# Tuning a minibinder against a Trichinella PRELI domain

The target was mitochondrial PRELI domain-containing protein 1 from Trichinella, or possibly one domain of it. Its site spanned a run of strands and the neighboring helices and loops, mixing hydrophobic and charged side chains. The starting binder had 65 residues and four helices.

Target sequence: MKYYCMKSDFKNTWDEVVSAFWQRYPNPYSSHVLCEDTVFRNVVGNKLITKRIFIKTARIPKWGERFISCKQVPVLEESVVDRDSQKLITYTRNISYARLMSIEEKCIYQADPMNSQCTMLTREAWFKCNLKGFASAIQRLSLERFKHHANNANKGLQFVIAKMLSARQNQVYSKSEC

Starting binder: MSLVDALWRKEAAADYEQRPNSKAYKILIKILKKEGMDDLVAAVRELRSTGKESPLFRWLFRRRR

Structure prediction before any mutation:
């Protein structure tokens, strides 16, 4: 099992980041995300629980085609918005080929307690491969792909935040013309 | 009022039990059937139509740390 942790920040309030999270797809950095569907949503006190399924493209190296035949793979996500603690927590995992290769991701988006104009992101991932003889190579490839997609996810969310804020400014302007 | 509060009011009032089938949902069902996961297909359909999570569906979204 391999573990990875990436910390980053957004120069935006938690309110802005979380609102953009709801509409994060599509964006220019998410072309590998083909479809998104919300399959469950429930409010429990001050927690909004959302379960989503994504269909993502996966580029499979030729040596891996013996083990993975599907290039469109489902990914499960649970997100919890907690208004009391100003935390958005996400849990993401694969369901296709999970016995062969398991990738689990946890993200915490939290208002910076020292600066309410910023949001901190902690992204953790756990990689487990059960294919003997290839585990080291698969884990290394998966880690590098995860780092790449994590950076693109951050860029995508920053793009959506900027677009959302620009659209709100234009909407205020447009209403004044009515 | 905050953006999260506005979203909260919208999403808390939404009736997700009667949402139309999406492209992602249709593709998901096709992939799950191809993988021989008919019980999961039934669990996802049951959740979507009734709003009740089956034990299998809760197991799929379990945290494994």
């Amino acid at each position: 099992m391999k573990y990875y942790c990436m910390k980053s920040d957004f120069k935006n309030t938690w309110d802005e980041v979380v609102s953009a999270f709801w509409q994060r797809y599509p964006n220019p950095y998410s072309s590998h995300v083909l479809c998104e569907d919300t399959v469950f949503r429930n409010v429990v006190g001050n927690k909004l629980i959302t379960k989503r399924i994504f269909i993502k493209t996966a580029r499979i190296p030729k040596w891996g085609e013996r083990f993975i035949s599907c290039k469109q793979v489902p990914v499960l996500e649970e997100s919890v918005v907690d208004r009391d603690s100003q935390k958005l927590i996400t849990y993401t995992r694969n369901i296709s080929y999970a016995r062969l290769m398991s990738i689990e991701e946890k993200c915490i988006y939290q208002a910076d307690p020292m600066n309410s104009q910023c949001t901190m992101l902690t992204r953790e991932a756990w990689f487990k491969c059960n294919l003997k003889g290839f585990a080291s190579a698969i884990q290394r490839l998966s880690l590098e792909r995860f780092k790449h997609h994590a950076n693109n996810a951050n860029k995508g969310l920053q793009f959506v935040i900027a677009k959302m804020l620009s659209a709100r400014q234009n909407q205020v302007y447009s209403k004044s013309e009515c | 009022m905050s953006l999260v509060d506005a979203l909260w009011r919208k999403e808390a009032a939404a009736d997700y039990e009667q949402r139309p089938n999406s492209k992602a949902y249709k593709i998901l069902i096709k992939i799950l059937k191809k993988e021989g996961m008919d019980d999961l297909v039934a669990a996802v359909r049951e959740l979507r139509s009734t709003g009740k999570e089956s034990p299998l569906f809760r197991w799929l979204f379990r945290r494994r740390r």

All structures and outcomes here were computed, and none was confirmed by experiment. Each round mutated the working design, the best binder so far, and was compared with it.

## Round 1: S22H

Binder S22, in a loop, formed a hydrogen bond to target D37. With S22H, predicted affinity was essentially unchanged, and serine stayed. Histidine preserved the bond and also rested against D37, suggesting that either polar side chain could serve this acidic partner.

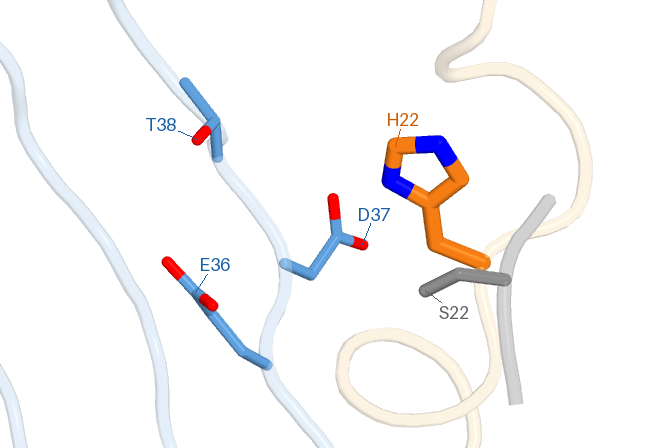
S22H near target E36, D37 and T38, with the old side chain gray, the new one orange and target residues blue. The close-ups each come from a single predicted structure, whose polar contacts are dashed; some don't hold up in repeat predictions, and the text doesn't count them.

## Round 2: R65I

The binder's last residue, R65, lay against target W126. R65I ranked about the same and was not kept. Isoleucine touched target E104 as well as W126, but binder R64 lost its salt bridge to E104, possibly cancelling any gain.

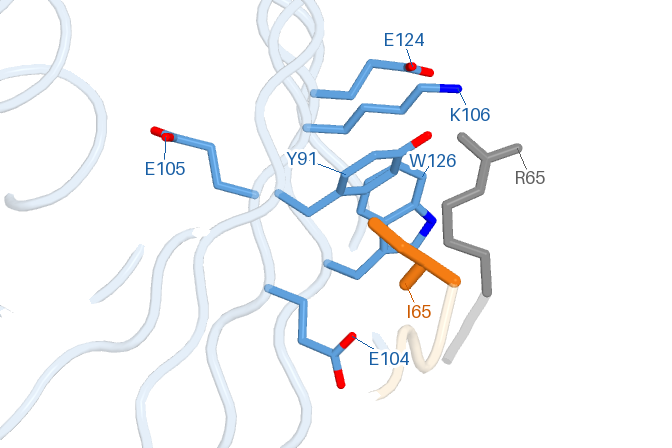
R65I among target Y91, E104, K106 and W126.

## Round 3: L3K

L3, in the binder's first helix, contacted target S19, M164 and R168, while its backbone hydrogen-bonded to D15. L3K was predicted to weaken binding and was dropped. Lysine retained only the contact with R168, placing two positive charges together. Repulsion and lost packing probably both contributed.

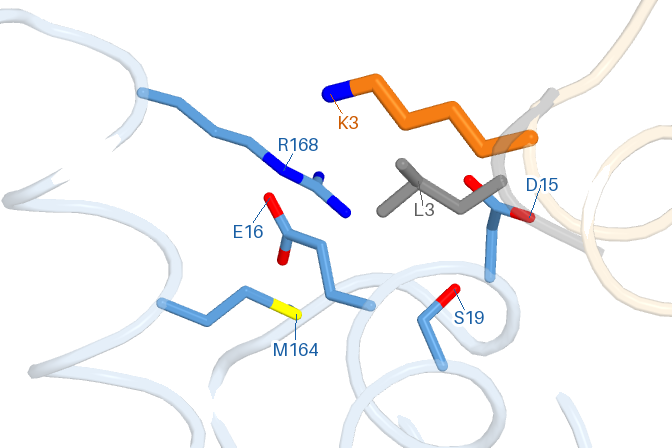
L3K with target D15, S19, M164 and R168.

## Round 4: W8E

Further along that helix, binder W8 nestled among target V43, N46, K47, L48, V81 and R83. W8E ranked worse, so tryptophan remained. The complex could not be modelled reliably, leaving the new contacts unknown. A charged glutamate was plausibly a poor substitute for a broad ring beside valine and leucine side chains.

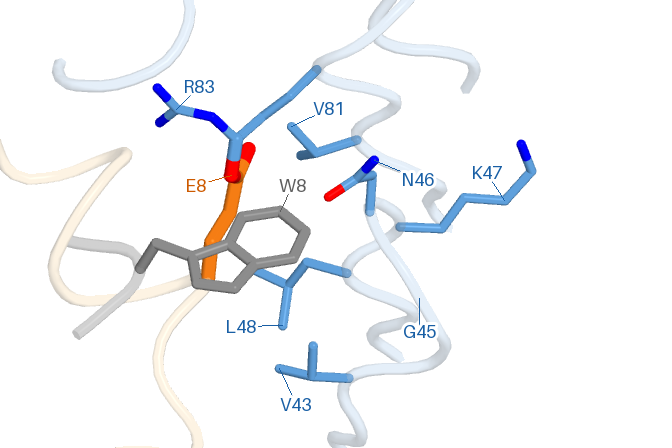
W8E with target V43, L48, V81 and R83.

## Round 5: S2T

Binder S2, just before the first helix, made a hydrogen bond to target D15. The modelled interface held steady with S2T, which was not adopted. Threonine kept the bond and added some packing against D15, but its extra methyl group apparently mattered little.

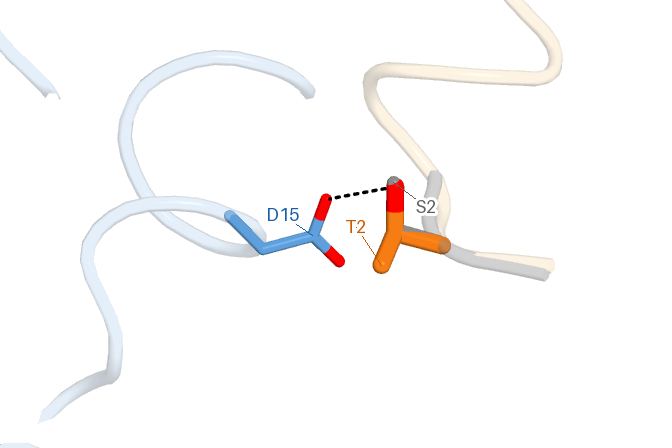
S2T beside target D15.

## Round 6: R65F

R65F placed an aromatic ring at the binder's terminus, where arginine touched target W126. The modelled interface improved, and this became the working design. Phenylalanine contacted target M1, E104 and W126. Since isoleucine had made no clear difference, the benefit probably came from the ring's size and flat shape more than from removing a charge.

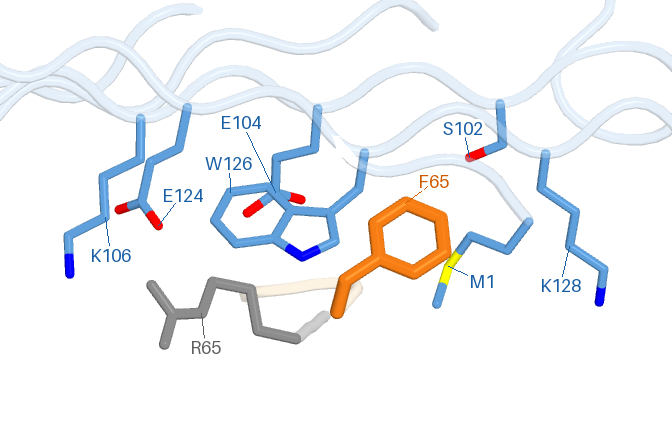
R65F with target M1, E104, W126 and K128.

## Round 7: F61L

In the binder's fourth helix, F61 leaned on target K51, L76 and E77, with a backbone hydrogen bond to R93. Predicted affinity was much lower with F61L, and it was discarded. Leucine kept the bond and packed against L76 and R93, but no longer reached K51 or E77. A smaller hydrophobic group seemed unable to span these strands as the ring had.

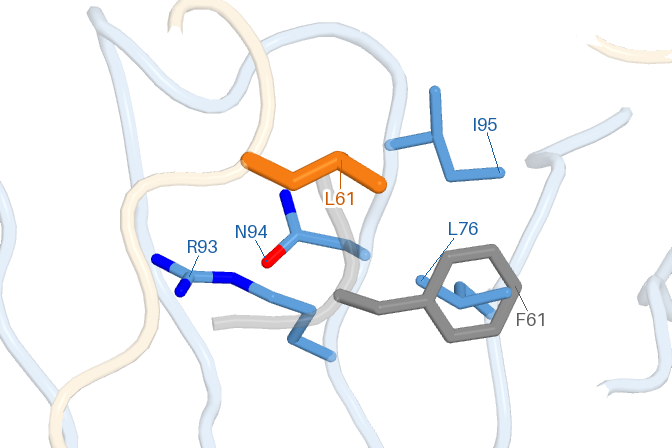
F61L with target L76, R93, N94 and I95, the old binder overlaid on the new pose.

## Round 8: L32V

Binder L32, in the second helix, touched target I55 and P74. L32V ranked far worse and was rejected. No trustworthy pose emerged, so contacts could not explain the result. Valine is shorter and branches near the backbone, which may have compromised both its reach and the helix.

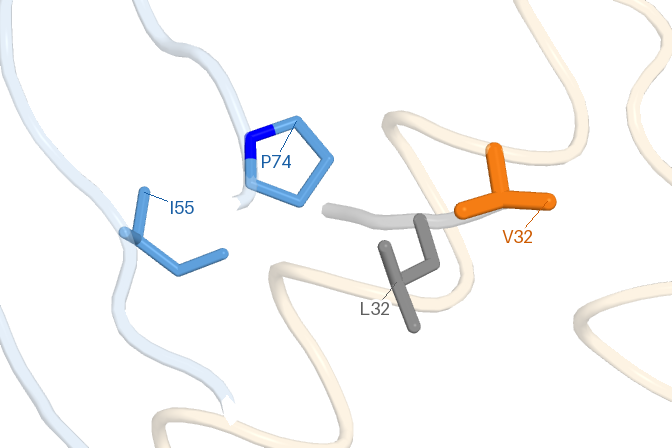
L32V near target I55 and P74.

## Round 9: W8F and L60F

Two binder mutations came together. W8F replaced the tryptophan lying among target V43, L48, V81 and their neighbors, while L60F replaced a fourth-helix leucine that only grazed target L76, R93 and I95. The pair was predicted to strengthen binding, and both entered the working design.

F8 retained all of tryptophan's partners, and the F60 backbone hydrogen-bonded to target R93. Nearby, binder L7, E11 and A12 gained packing against target L48, R41 and V43, respectively. The smaller ring may have let the first helix settle closer, but neither mutation was tried alone, so neither could be credited.

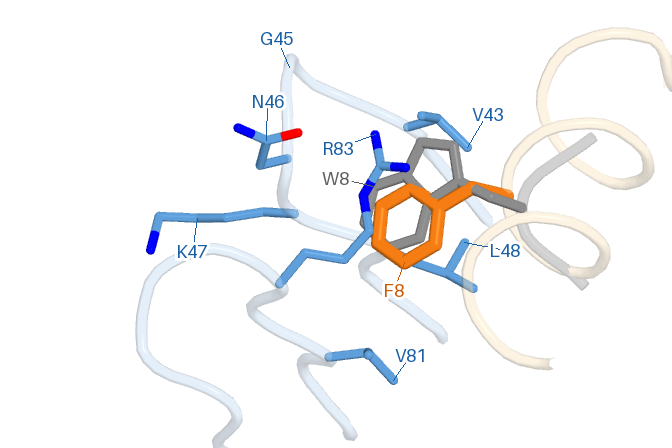
W8F with target V43, N46, K47, L48, V81 and R83.

## Round 10: L7M

Binder L7, in the first helix, now touched both W22 and L48 of the target. The L7M variant was predicted to bind worse, so leucine was retained. Methionine met W22 but missed L48. Leucine's forked end probably bridged the two better than a flexible, unbranched chain.

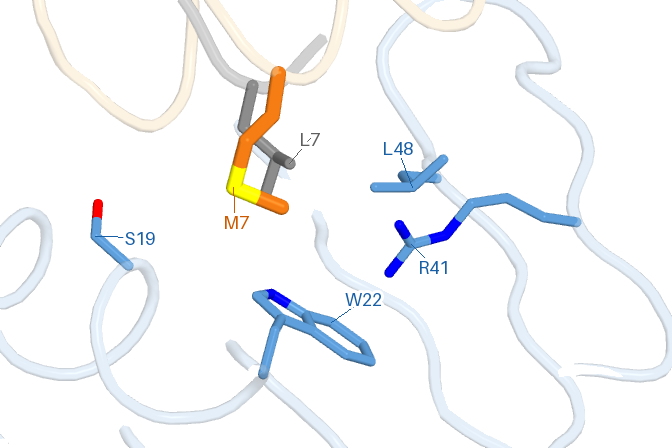
L7M with target S19, W22, R41 and L48.

## Round 11: F8H

Binder F8 occupied the pocket lined by target V43, N46, K47, L48, V81 and R83. With F8H the modelled interface deteriorated, and phenylalanine stayed. Histidine reached only L48, V81 and R83. Taken with the tryptophan and glutamate variants, this suggested that the pocket preferred a sizeable, largely nonpolar ring to a smaller polar group.

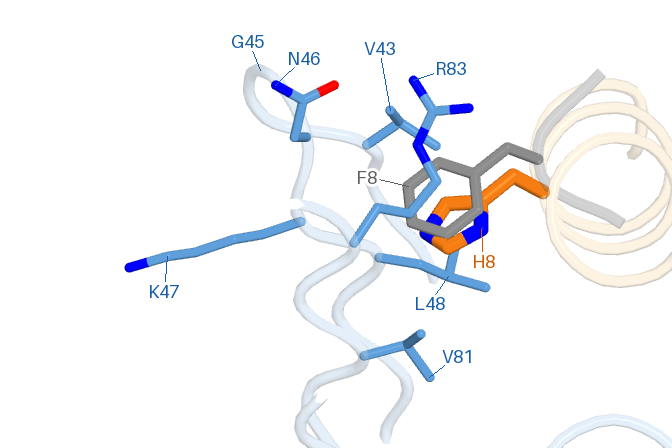
F8H with target V43, N46, K47, L48, V81 and R83.

## Round 12: L32A

At this stage, binder L32 rested on target P74. L32A ranked worse and was set aside. Alanine made no lasting contact with the target, and binder L28 shifted from target I55 to P74. Both shorter replacements had now fared poorly, consistent with a need for leucine's length. Size alone did not explain why valine had cost more, although the working design had changed in between.

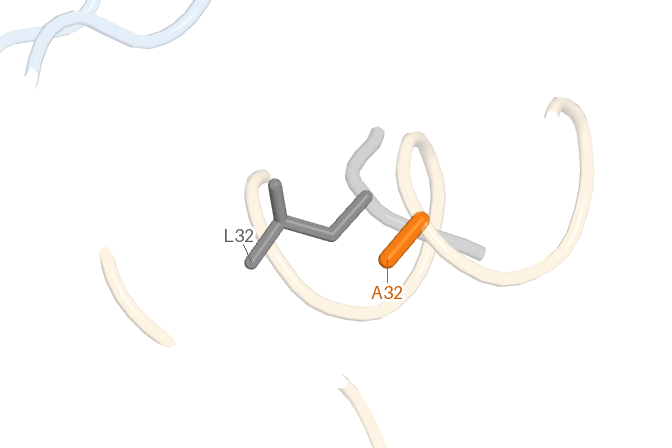
L32A with the old binder overlaid on the new pose and no target residue close enough to draw.

## Round 13: I31F

Binder I31, in the second helix, sat against target I55 and Q72. Predicted affinity was lower with I31F, and the working design kept isoleucine. The ring met target C70, P74 and S96 instead, while binder L32 lost P74 and binder M37 lost target I95. In this pose, the bulkier residue may have disrupted its neighbors' packing.

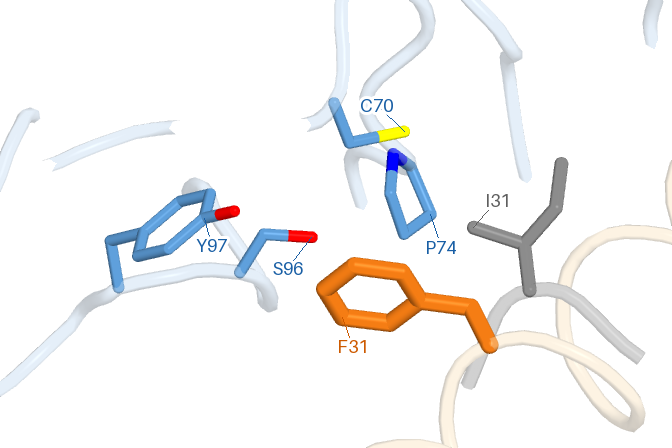
I31F with target C70, P74, S96 and Y97, the old binder overlaid on the new pose.

## Round 14: L47V

In the binder's third helix, L47 contacted target F40. L47V ranked better and was carried forward. Valine still touched F40, and the gains appeared elsewhere: binder F61 reached target V39 and I53, and the F65 backbone hydrogen-bonded to target E104. Some other contacts were lost, including F61's bond to R93. The shorter side chain may have allowed the binder to reseat against the strands.

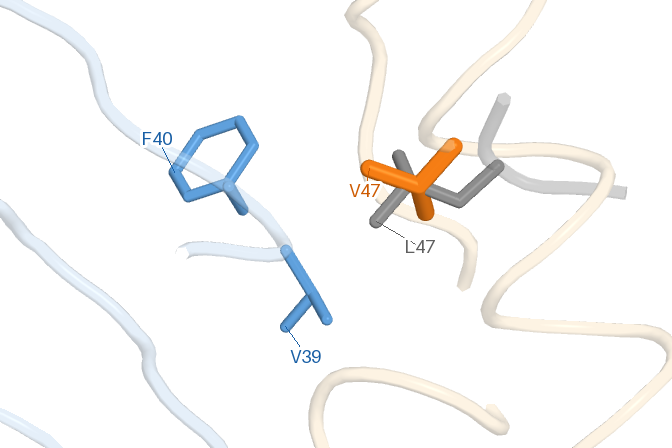
L47V beside target V39 and F40.

## Round 15: Y16L

Y16, in the binder loop after the first helix, only brushed target V39. Y16L left predicted affinity about level and was not taken up. Leucine found no consistent partner, suggesting that this position contributed little to the interface in this design.

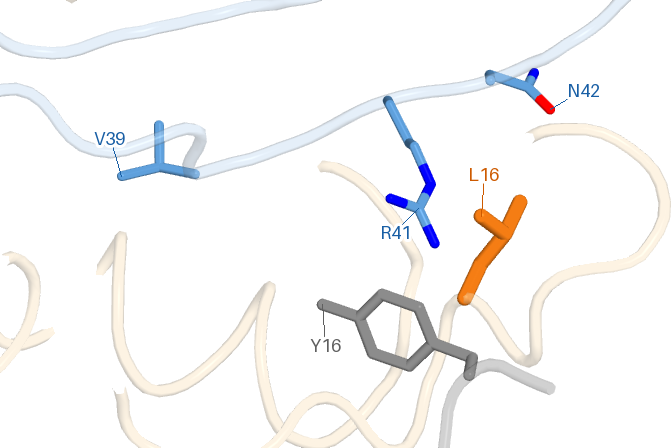
Y16L near target V39, R41 and N42.

## Round 16: I31F

I31F was tried again, now in a binder carrying V47, where I31 still touched target I55 and Q72. The variant was predicted to bind better and became the working design. This time the ring lay against target P74, I95 and S96, reaching the hydrophobic I95 instead of C70. L47V was the only sequence difference from round 13, so it may have shifted the pose enough to accommodate the ring.

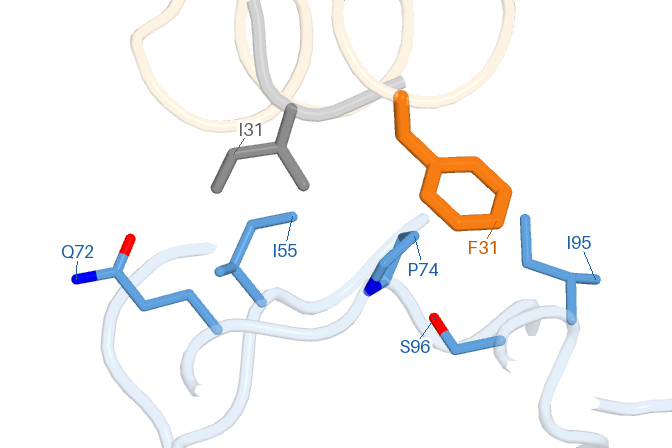
I31F with target I55, Q72, P74, I95 and S96.

## What the predictions favor

The best design overall carried W8F, I31F, L47V, L60F and R65F. It ranked far better than the starting binder, and its interface was modelled with confidence.

Final binder: MSLVDALFRKEAAADYEQRPNSKAYKILIKFLKKEGMDDLVAAVREVRSTGKESPLFRWFFRRRF

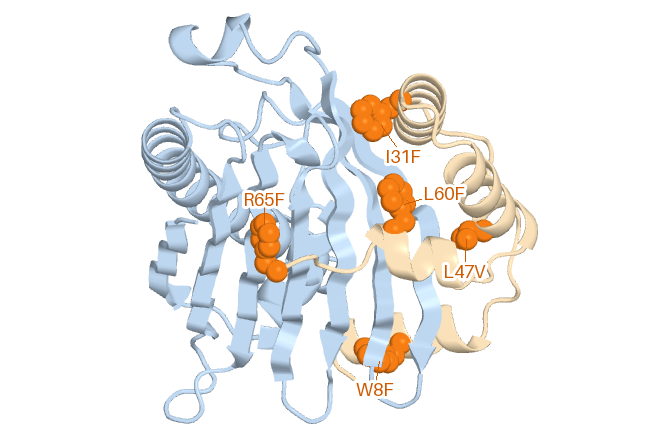
The final complex, with the target pale blue, the binder pale orange and side chains that differ from the start shown as orange spheres.

Along the binder's first helix, the predictions favored leucine at position 3, beside target R168, and at position 7, bridging target W22 and L48. Position 8 suited a large hydrophobic ring in the pocket around target V43, L48 and V81.

Across the strands, they favored phenylalanine at binder position 61, spanning target K51, I53, L76 and E77, and at position 65, beside target W126. Binder F60 lay on target L76 and I95, though its own contribution was never isolated. Position 47 preferred valine to leucine against target F40, and only with that valine did phenylalanine help at position 31.

Salt bridges accompanied this packing, joining binder D5, E11, R48 and E53 to target R83, R41, D37 and K51, respectively, but those binder residues were never varied. Binder positions 2 and 22 tolerated other hydrogen-bonding side chains, and position 16 tolerated leucine.

The changes to avoid, according to the predictions, were a positive charge at binder position 3, methionine at 7, a charged or small polar residue at 8, and shorter side chains at 32 or 61.